# Side chains at the interface of a nanobody and a Brevibacillus DUF2007 protein

The surface this nanobody covers on the Brevibacillus DUF2007 domain-containing protein has three main parts: a helix bearing a tryptophan, a neighbouring strand, and a loop containing prolines and glutamates.

Target sequence: MEKSLYFVVSWADAKQYSDALKKLGIEHIIETPEEIPSLVPGELAFVFPSLPVRIYAKVRTLFSHNGKRY

Starting nanobody: QVQLQESGGGLVQAGGSLRLSCTTSGFISNIKLLSWFRQAPGEEREFVGAIVAGTGSTDYADSVKGRFTISRDNAKNTFYLQMNSLKTEDTAVYYCAEIQIRRGYSWFSDLKIYWGQGTQVTVSS

Numbering is sequential along each chain rather than by an antibody scheme, and residues belong to the binder unless marked as the target's. Side chains from CDR1, CDR3 and the framework surround target Trp11, CDR3 follows the strand at target His28 to Ile30, and CDR2 meets the loop around target Pro41.

All structures and outcomes here come from a structure prediction model, so real binding may differ. Each mutant is made from and compared with the baseline, meaning the best design so far.

## Mutant 1

Ile51Phe, Glu98Val and Arg103Lys come together. Ile51 grazes target Pro41, Glu98 grazes target Trp11, and Arg103 rests on target Ile29 near the like charge of target Lys3.

Predicted binding is about the same, so the baseline stays. Phe51 and Lys103 have no lasting contacts, Val98 remains marginal, and Lys32 gains a salt bridge to target Glu35. That gain may offset packing lost here and elsewhere.

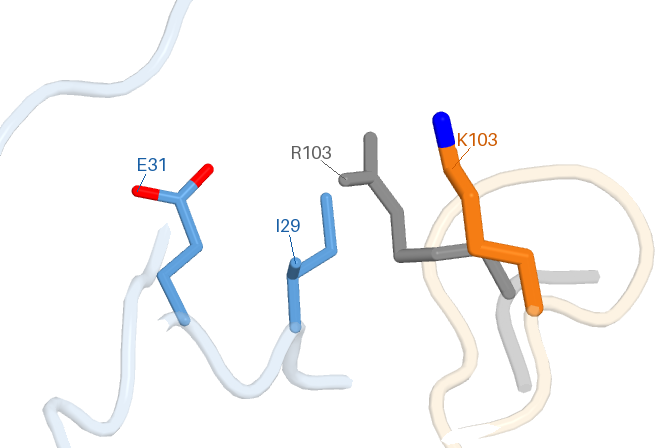
Arg103Lys with target Ile29 and Glu31, showing the old side chain in gray, the new one in orange and target residues in blue. Throughout, dashed lines are the polar contacts of just the one model drawn; the text goes by what most predictions agree on, which may be fewer bonds.

## Mutant 2

The replacements are Thr55Gly, Arg103Ile and Ser109Asp. Thr55 touches target Glu34, and Arg103 target Ile29. Ser109 lies against target Ile29 and Ile30, hydrogen bonding to the backbone of target His28 and Ile30.

This is a poorer predicted binder, and it cannot be placed reliably on the target. A carboxylate may suit the strand badly, but the three effects cannot be separated.

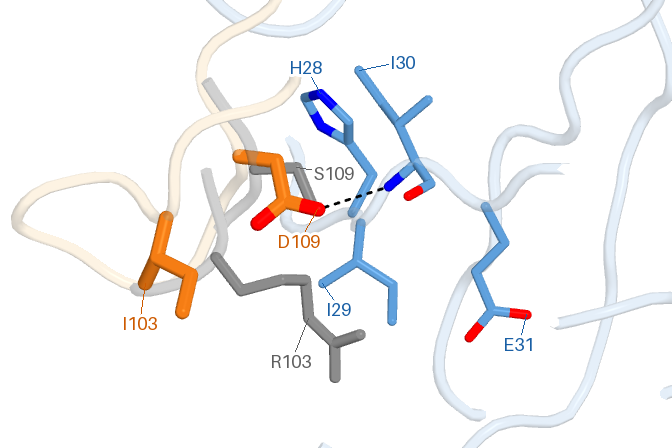
Ser109Asp and Arg103Ile with target His28 through Glu31.

## Mutant 3

Ile113Val shortens a CDR3 side chain resting against target Trp11.

The complex is predicted to be about as stable as before. Val113 only brushes the ring, while Leu111 gains contact with target Lys15, so slightly less bulk seems tolerable here.

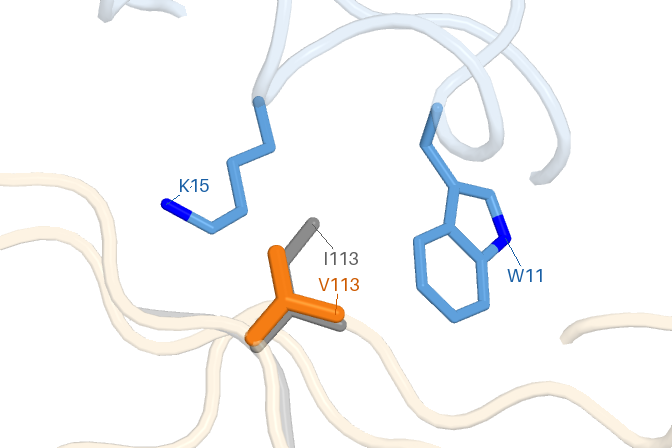
Ile113Val beside target Trp11 and Lys15.

## Mutant 4

Thr55Arg puts a positive charge where CDR2 touches target Glu34.

Predicted binding hardly moves. Arg55 keeps that contact, without a salt bridge, and hydrogen bonds to the backbone of target Pro33, while Leu111 leaves target Ala14. The new bond may only repay the cost of ordering a flexible side chain.

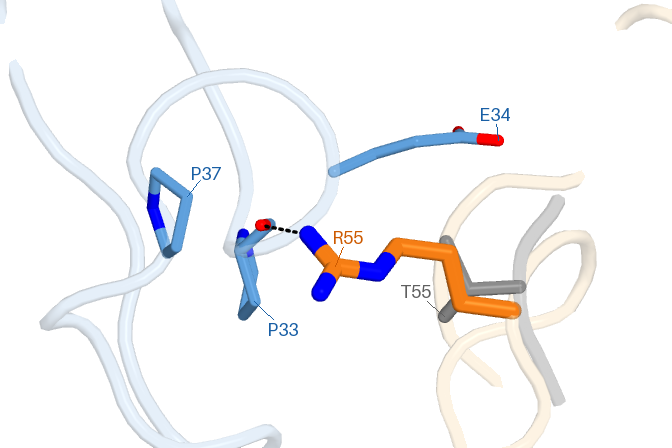
Thr55Arg with target Pro33, Glu34 and Pro37.

## Mutant 5

Ser109Gln enlarges the CDR3 residue bonded to the backbone of target His28 and Ile30.

The replacement is predicted to destabilize the complex. Gln109 keeps the bond to target Ile30 but loses the pairing with target His28, and Trp107 loses target Met1 and Glu2. A small side chain probably lets CDR3 lie closer to the strand.

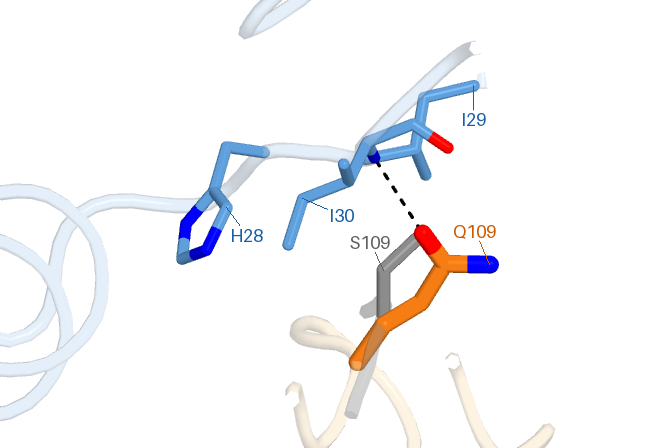
Ser109Gln with target His28, Ile29 and Ile30.

## Mutant 6

Leu34Lys changes a CDR1 residue that has no consistent contact with the target.

The result is a better predicted binder and becomes the baseline. Lys34 only skims target Trp11, and Leu111 picks up target Lys15. These contacts do not explain the gain, since the latter also appears with the neutral Ile113Val.

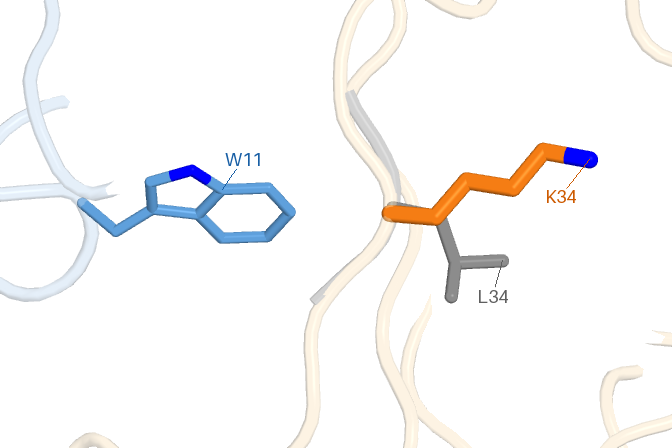
Leu34Lys near target Trp11.

## Mutant 7

This mutant combines Gly54Tyr, Asp59Ala and Phe108Leu. Gly54 grazes target Glu34, Asp59 meets target Val40 and Pro41, and Phe108 leans on target Glu27.

It is a poorer predicted binder. Tyr54 takes over from Thr55 against target Glu34, Ala59 keeps only target Pro41, and Leu108 just reaches target His28 and Ile29. Thinner packing could be responsible, though no single replacement can be blamed.

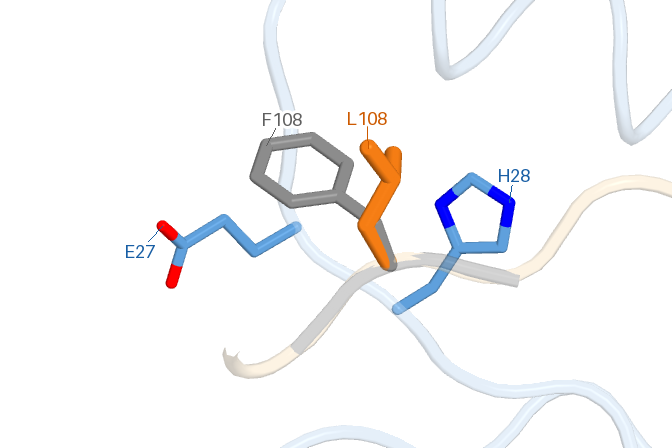
Phe108Leu with target Glu27 and His28.

## Mutant 8

Ile99Pro alters a CDR3 residue that sits against target Trp11.

A less stable complex is predicted. Pro99 makes only glancing contact with target Trp11 and Leu44, and Leu111 shifts from target Lys15 to Ser18. Proline likely covers the ring less well, and its constrained backbone may disturb the base of CDR3.

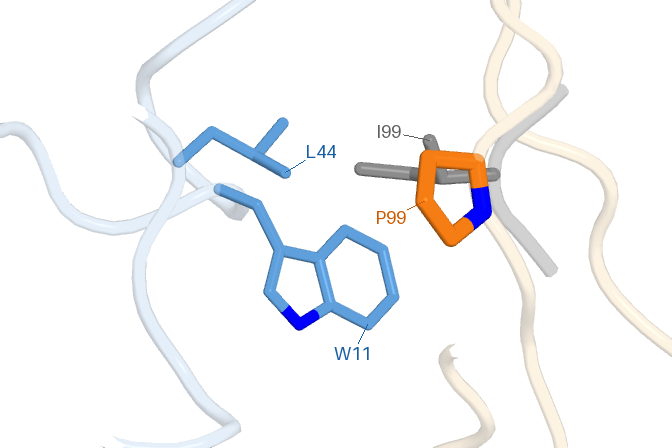
Ile99Pro with target Trp11 and Leu44.

## Mutant 9

Ser57Arg, Gly104Ile and Phe108Arg are made together. Ser57 brushes target Pro41, Gly104 has no regular partner, and Phe108 contacts target Glu27.

The set is predicted to stabilize the complex, and all three are carried forward. Arg57 lies against target Pro41 and hydrogen bonds to the backbone of target Pro37 and Leu39, as suits a long donor near loop carbonyls. Arg108 pairs backbone to backbone with target His28, while Ile104 finds no lasting contact. Either bonding site could contribute.

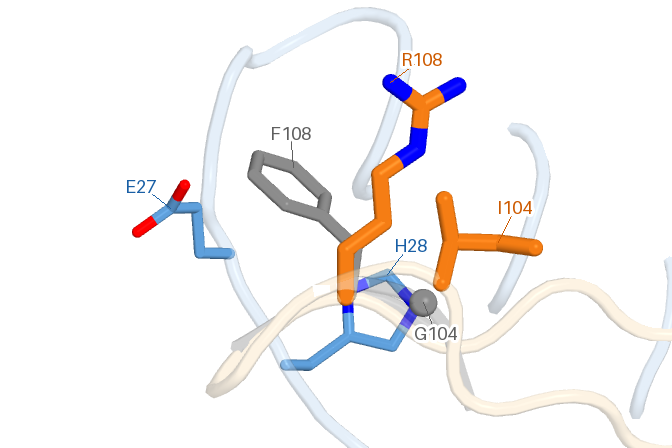
Phe108Arg and Gly104Ile with target Glu27 and His28.

## Mutant 10

Ser35Val replaces a small polar CDR1 side chain touching target Trp11.

This gives a better predicted binder and the new baseline. Val35 keeps the contact, Trp115 joins it at the ring, Leu33 reaches target Gly42, and Val52 reaches target Glu34. Valine's methyl groups probably suit the indole surface better than a hydroxyl does.

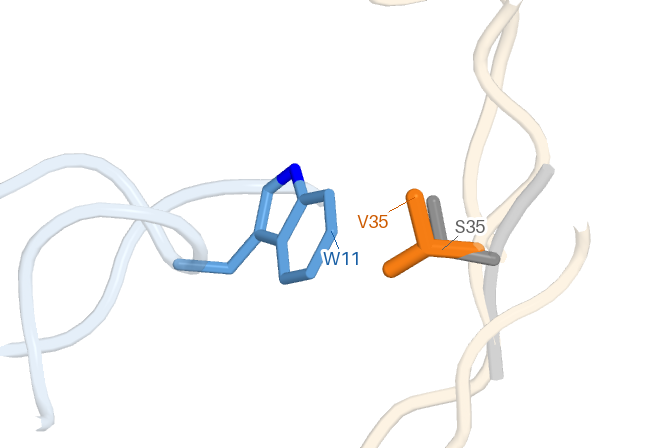
Ser35Val beside target Trp11.

## Mutant 11

Arg108Gly removes the side chain of a residue whose backbone pairs with target His28.

Predicted binding is essentially unchanged, and Arg108 stays. Gly108 retains only a faint contact there, suggesting that neither this arginine nor its backbone bond is essential to the gain in mutant 9.

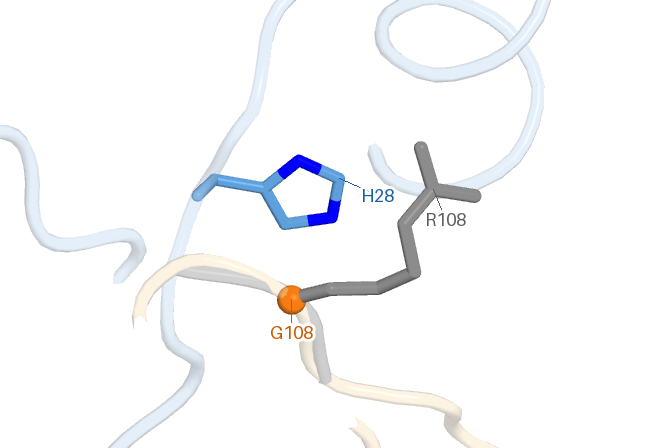
Arg108Gly beside target His28.

## Mutant 12

Here the replacements are Arg57Phe, Asp59Glu and Ile101Thr. Arg57 bonds to the backbone of target Pro37 and Leu39, Asp59 touches target Pro41, and Ile101 meets target Ile30.

The mutant is a far poorer predicted binder. Phe57 cannot donate those bonds and loses its hold on the loop, and Arg108 no longer pairs with target His28. Glu59 and Thr101 keep their partners. Losing Arg57 is a plausible cause, but it is not isolated.

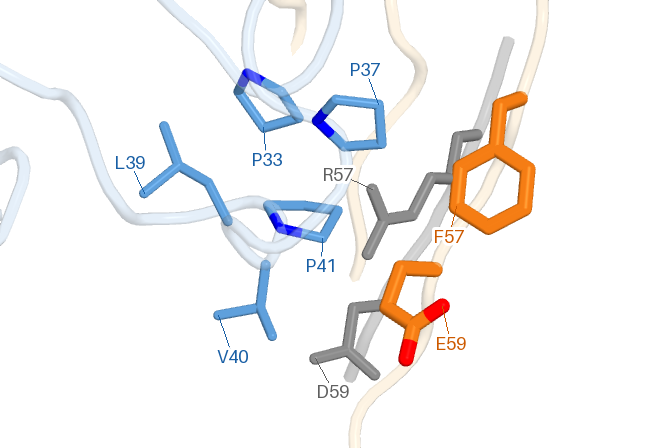
Arg57Phe and Asp59Glu with target Pro37, Leu39 and Pro41.

## Mutant 13

Thr55Arg is combined with Arg103Met and Ser109Leu. The old residues contact target Glu34, target Ile29 and the strand from target His28 to Ile30, respectively.

Together they are predicted to destabilize the complex greatly. Arg55 forms a salt bridge with target Glu34, Met103 hardly reaches target Ile29, and the Leu109 backbone bonds to target Lys22. Both Leu109 and Trp107 lack the backbone pairing with target His28. As in mutant 5, bulk at position 109 is the likely problem.

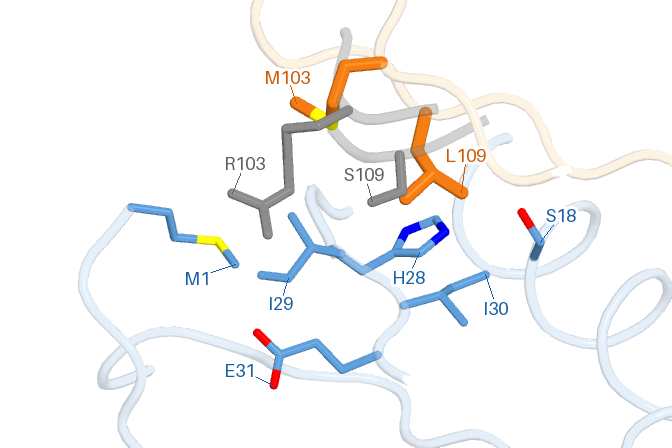
Ser109Leu and Arg103Met with target Met1, Ser18 and His28 through Glu31.

## Mutant 14

Asp59Ile, Ala97Asp and Arg103Tyr change residues touching target Pro41, Trp11 and Ile29, respectively.

A much poorer predicted binder results, with no trustworthy arrangement from which to read contacts. Burying Asp97 beside the target's tryptophan could be costly, although the other replacements may share the blame.

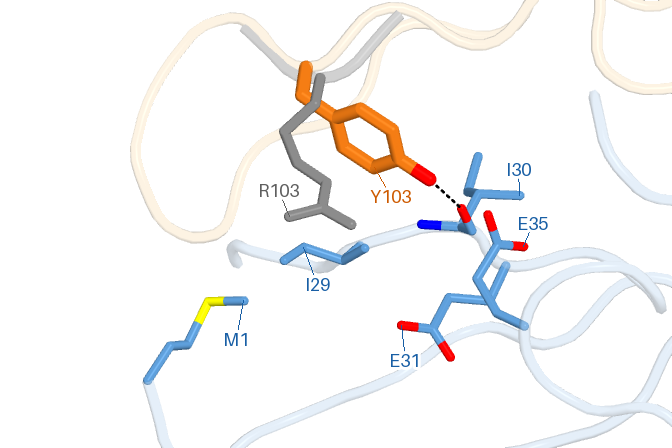
Arg103Tyr with target Met1, Ile29, Ile30, Glu31 and Glu35.

## Mutant 15

Ala50Trp greatly enlarges a CDR2 residue lying against target Pro41.

Predicted stability stays level, so Ala50 is kept. Trp50 spreads over target Trp11, Pro33, Gly42, Glu43 and Leu44, but Val52 loses target Pro41 and Arg57 loses its bond to target Leu39. The added packing seems to come at its neighbours' expense.

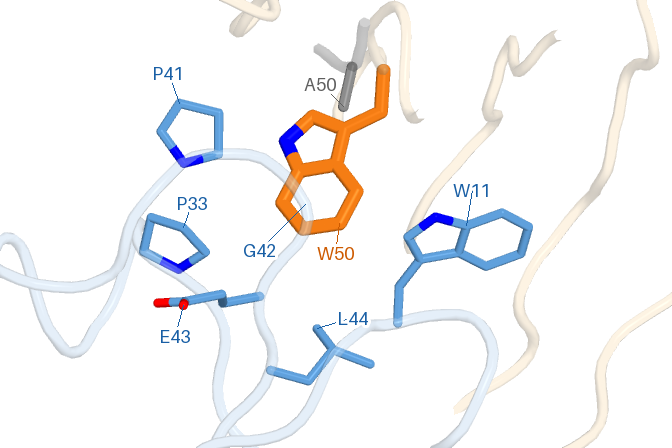
Ala50Trp among target Trp11, Pro33 and Pro41 through Leu44.

## Mutant 16

Ala97Tyr introduces an aromatic ring where a methyl group meets target Trp11.

This is predicted to destabilize the complex severely. Tyr97 still touches the tryptophan, but Trp115 no longer does, and Phe47 loses target Gly42. Taken with mutant 14, this suggests a tight space suited to a small, uncharged residue.

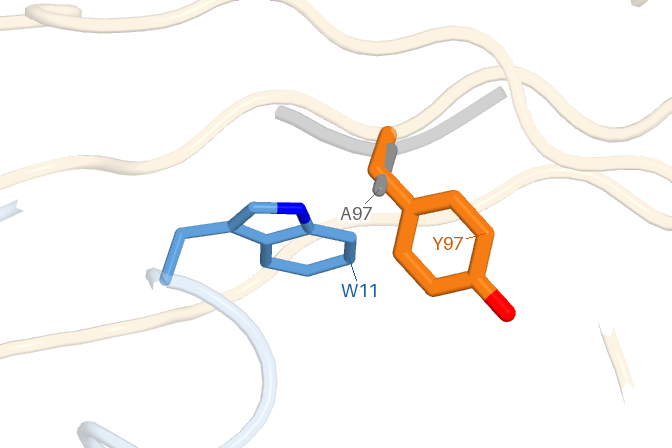
Ala97Tyr beside target Trp11.

## Mutant 17

Val35Pro, Ala50Ile and Val52Tyr span CDR1 and CDR2. Val35 contacts target Trp11, Ala50 target Pro41, and Val52 target Pro33, Glu34 and Pro41.

The combination is a far poorer predicted binder. Pro35 and Ile50 touch target Trp11, neither Ile50 nor Tyr52 holds target Pro41, and Arg57 loses its bond to target Pro37. Proline may strain the backbone, or tyrosine may crowd the loop. Size alone at position 50 is an unlikely cause, since tryptophan is tolerated.

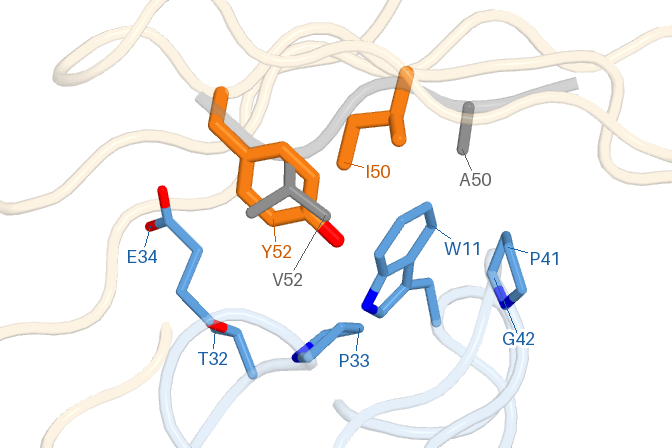
Val52Tyr and Ala50Ile with target Trp11, Pro33, Glu34 and Pro41.

## Mutant 18

Ser106Phe enlarges a CDR3 residue that lightly touches target Ile29.

It is neither a better nor a poorer predicted binder. Phe106 makes the same marginal contact, so the ring apparently finds little to cover.

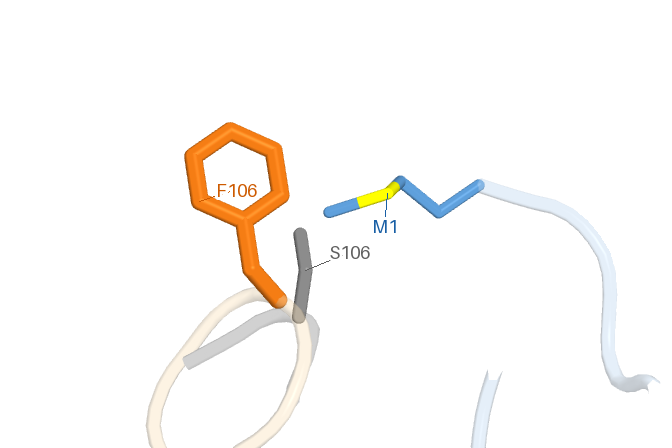
Ser106Phe with target Met1.

## Mutant 19

Ser106Tyr places a more polar ring at the same position, where serine skims target Ile29.

Predicted binding remains about level. Tyr106 also just brushes that residue, consistent with a permissive position at the rim.

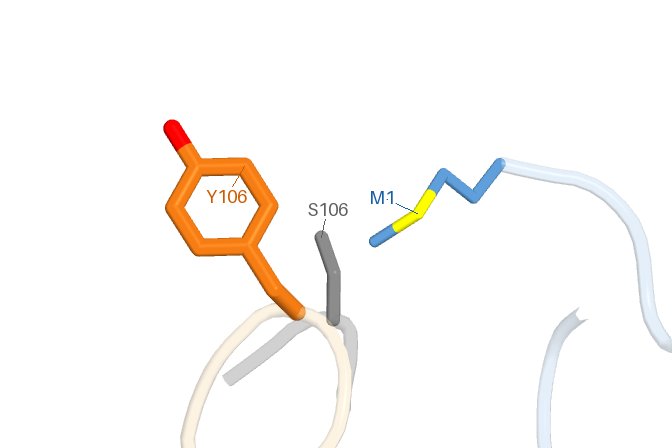
Ser106Tyr with target Met1.

## The best design

Mutant 10 is the best overall and a far better predicted binder than the start. It carries Leu34Lys, Ser35Val, Ser57Arg, Gly104Ile and Phe108Arg.

Final sequence: QVQLQESGGGLVQAGGSLRLSCTTSGFISNIKLKVWFRQAPGEEREFVGAIVAGTGRTDYADSVKGRFTISRDNAKNTFYLQMNSLKTEDTAVYYCAEIQIRRIYSWRSDLKIYWGQGTQVTVSS

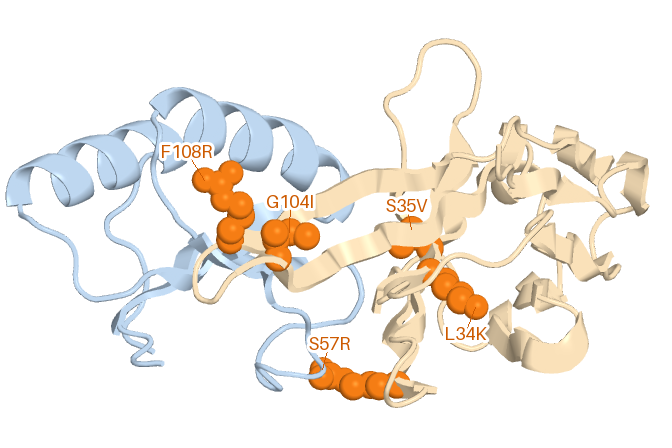
The whole final complex, with the target pale blue, the binder pale orange and side chains that differ from the start as orange spheres.

## What this target wants from a binder

Around target Trp11, the predictions favor a snug nonpolar lining: Val35, a small Ala97 and Ile99, alongside Phe37, Trp115 and isoleucine or valine at 113. They disfavor tyrosine at 97, proline at 99 and possibly a buried charge. Lysine is preferred to leucine at 34, for reasons the contacts leave unclear.

Along target His28 to Ile30, they favor close backbone pairing, with serine at 109 rather than a larger residue. In the final model, Trp107 covers a broad adjoining patch, Ile101 and Leu111 meet target Ile30, and Asp110 forms a salt bridge with target Lys22, though none of these is varied alone.

At the loop from target Pro37 to Pro41, the favored designs offer a long hydrogen bond donor, Arg57, with Val52 and Asp59 against target Pro41. That evidence comes only from combined replacements. Positions 50, 55, 106 and 108 tolerate some very different side chains without predicted benefit. Overall, the predictions favor keeping the fit around the target's tryptophan and the hydrogen bonds to its backbone, and avoiding bulk that disrupts them.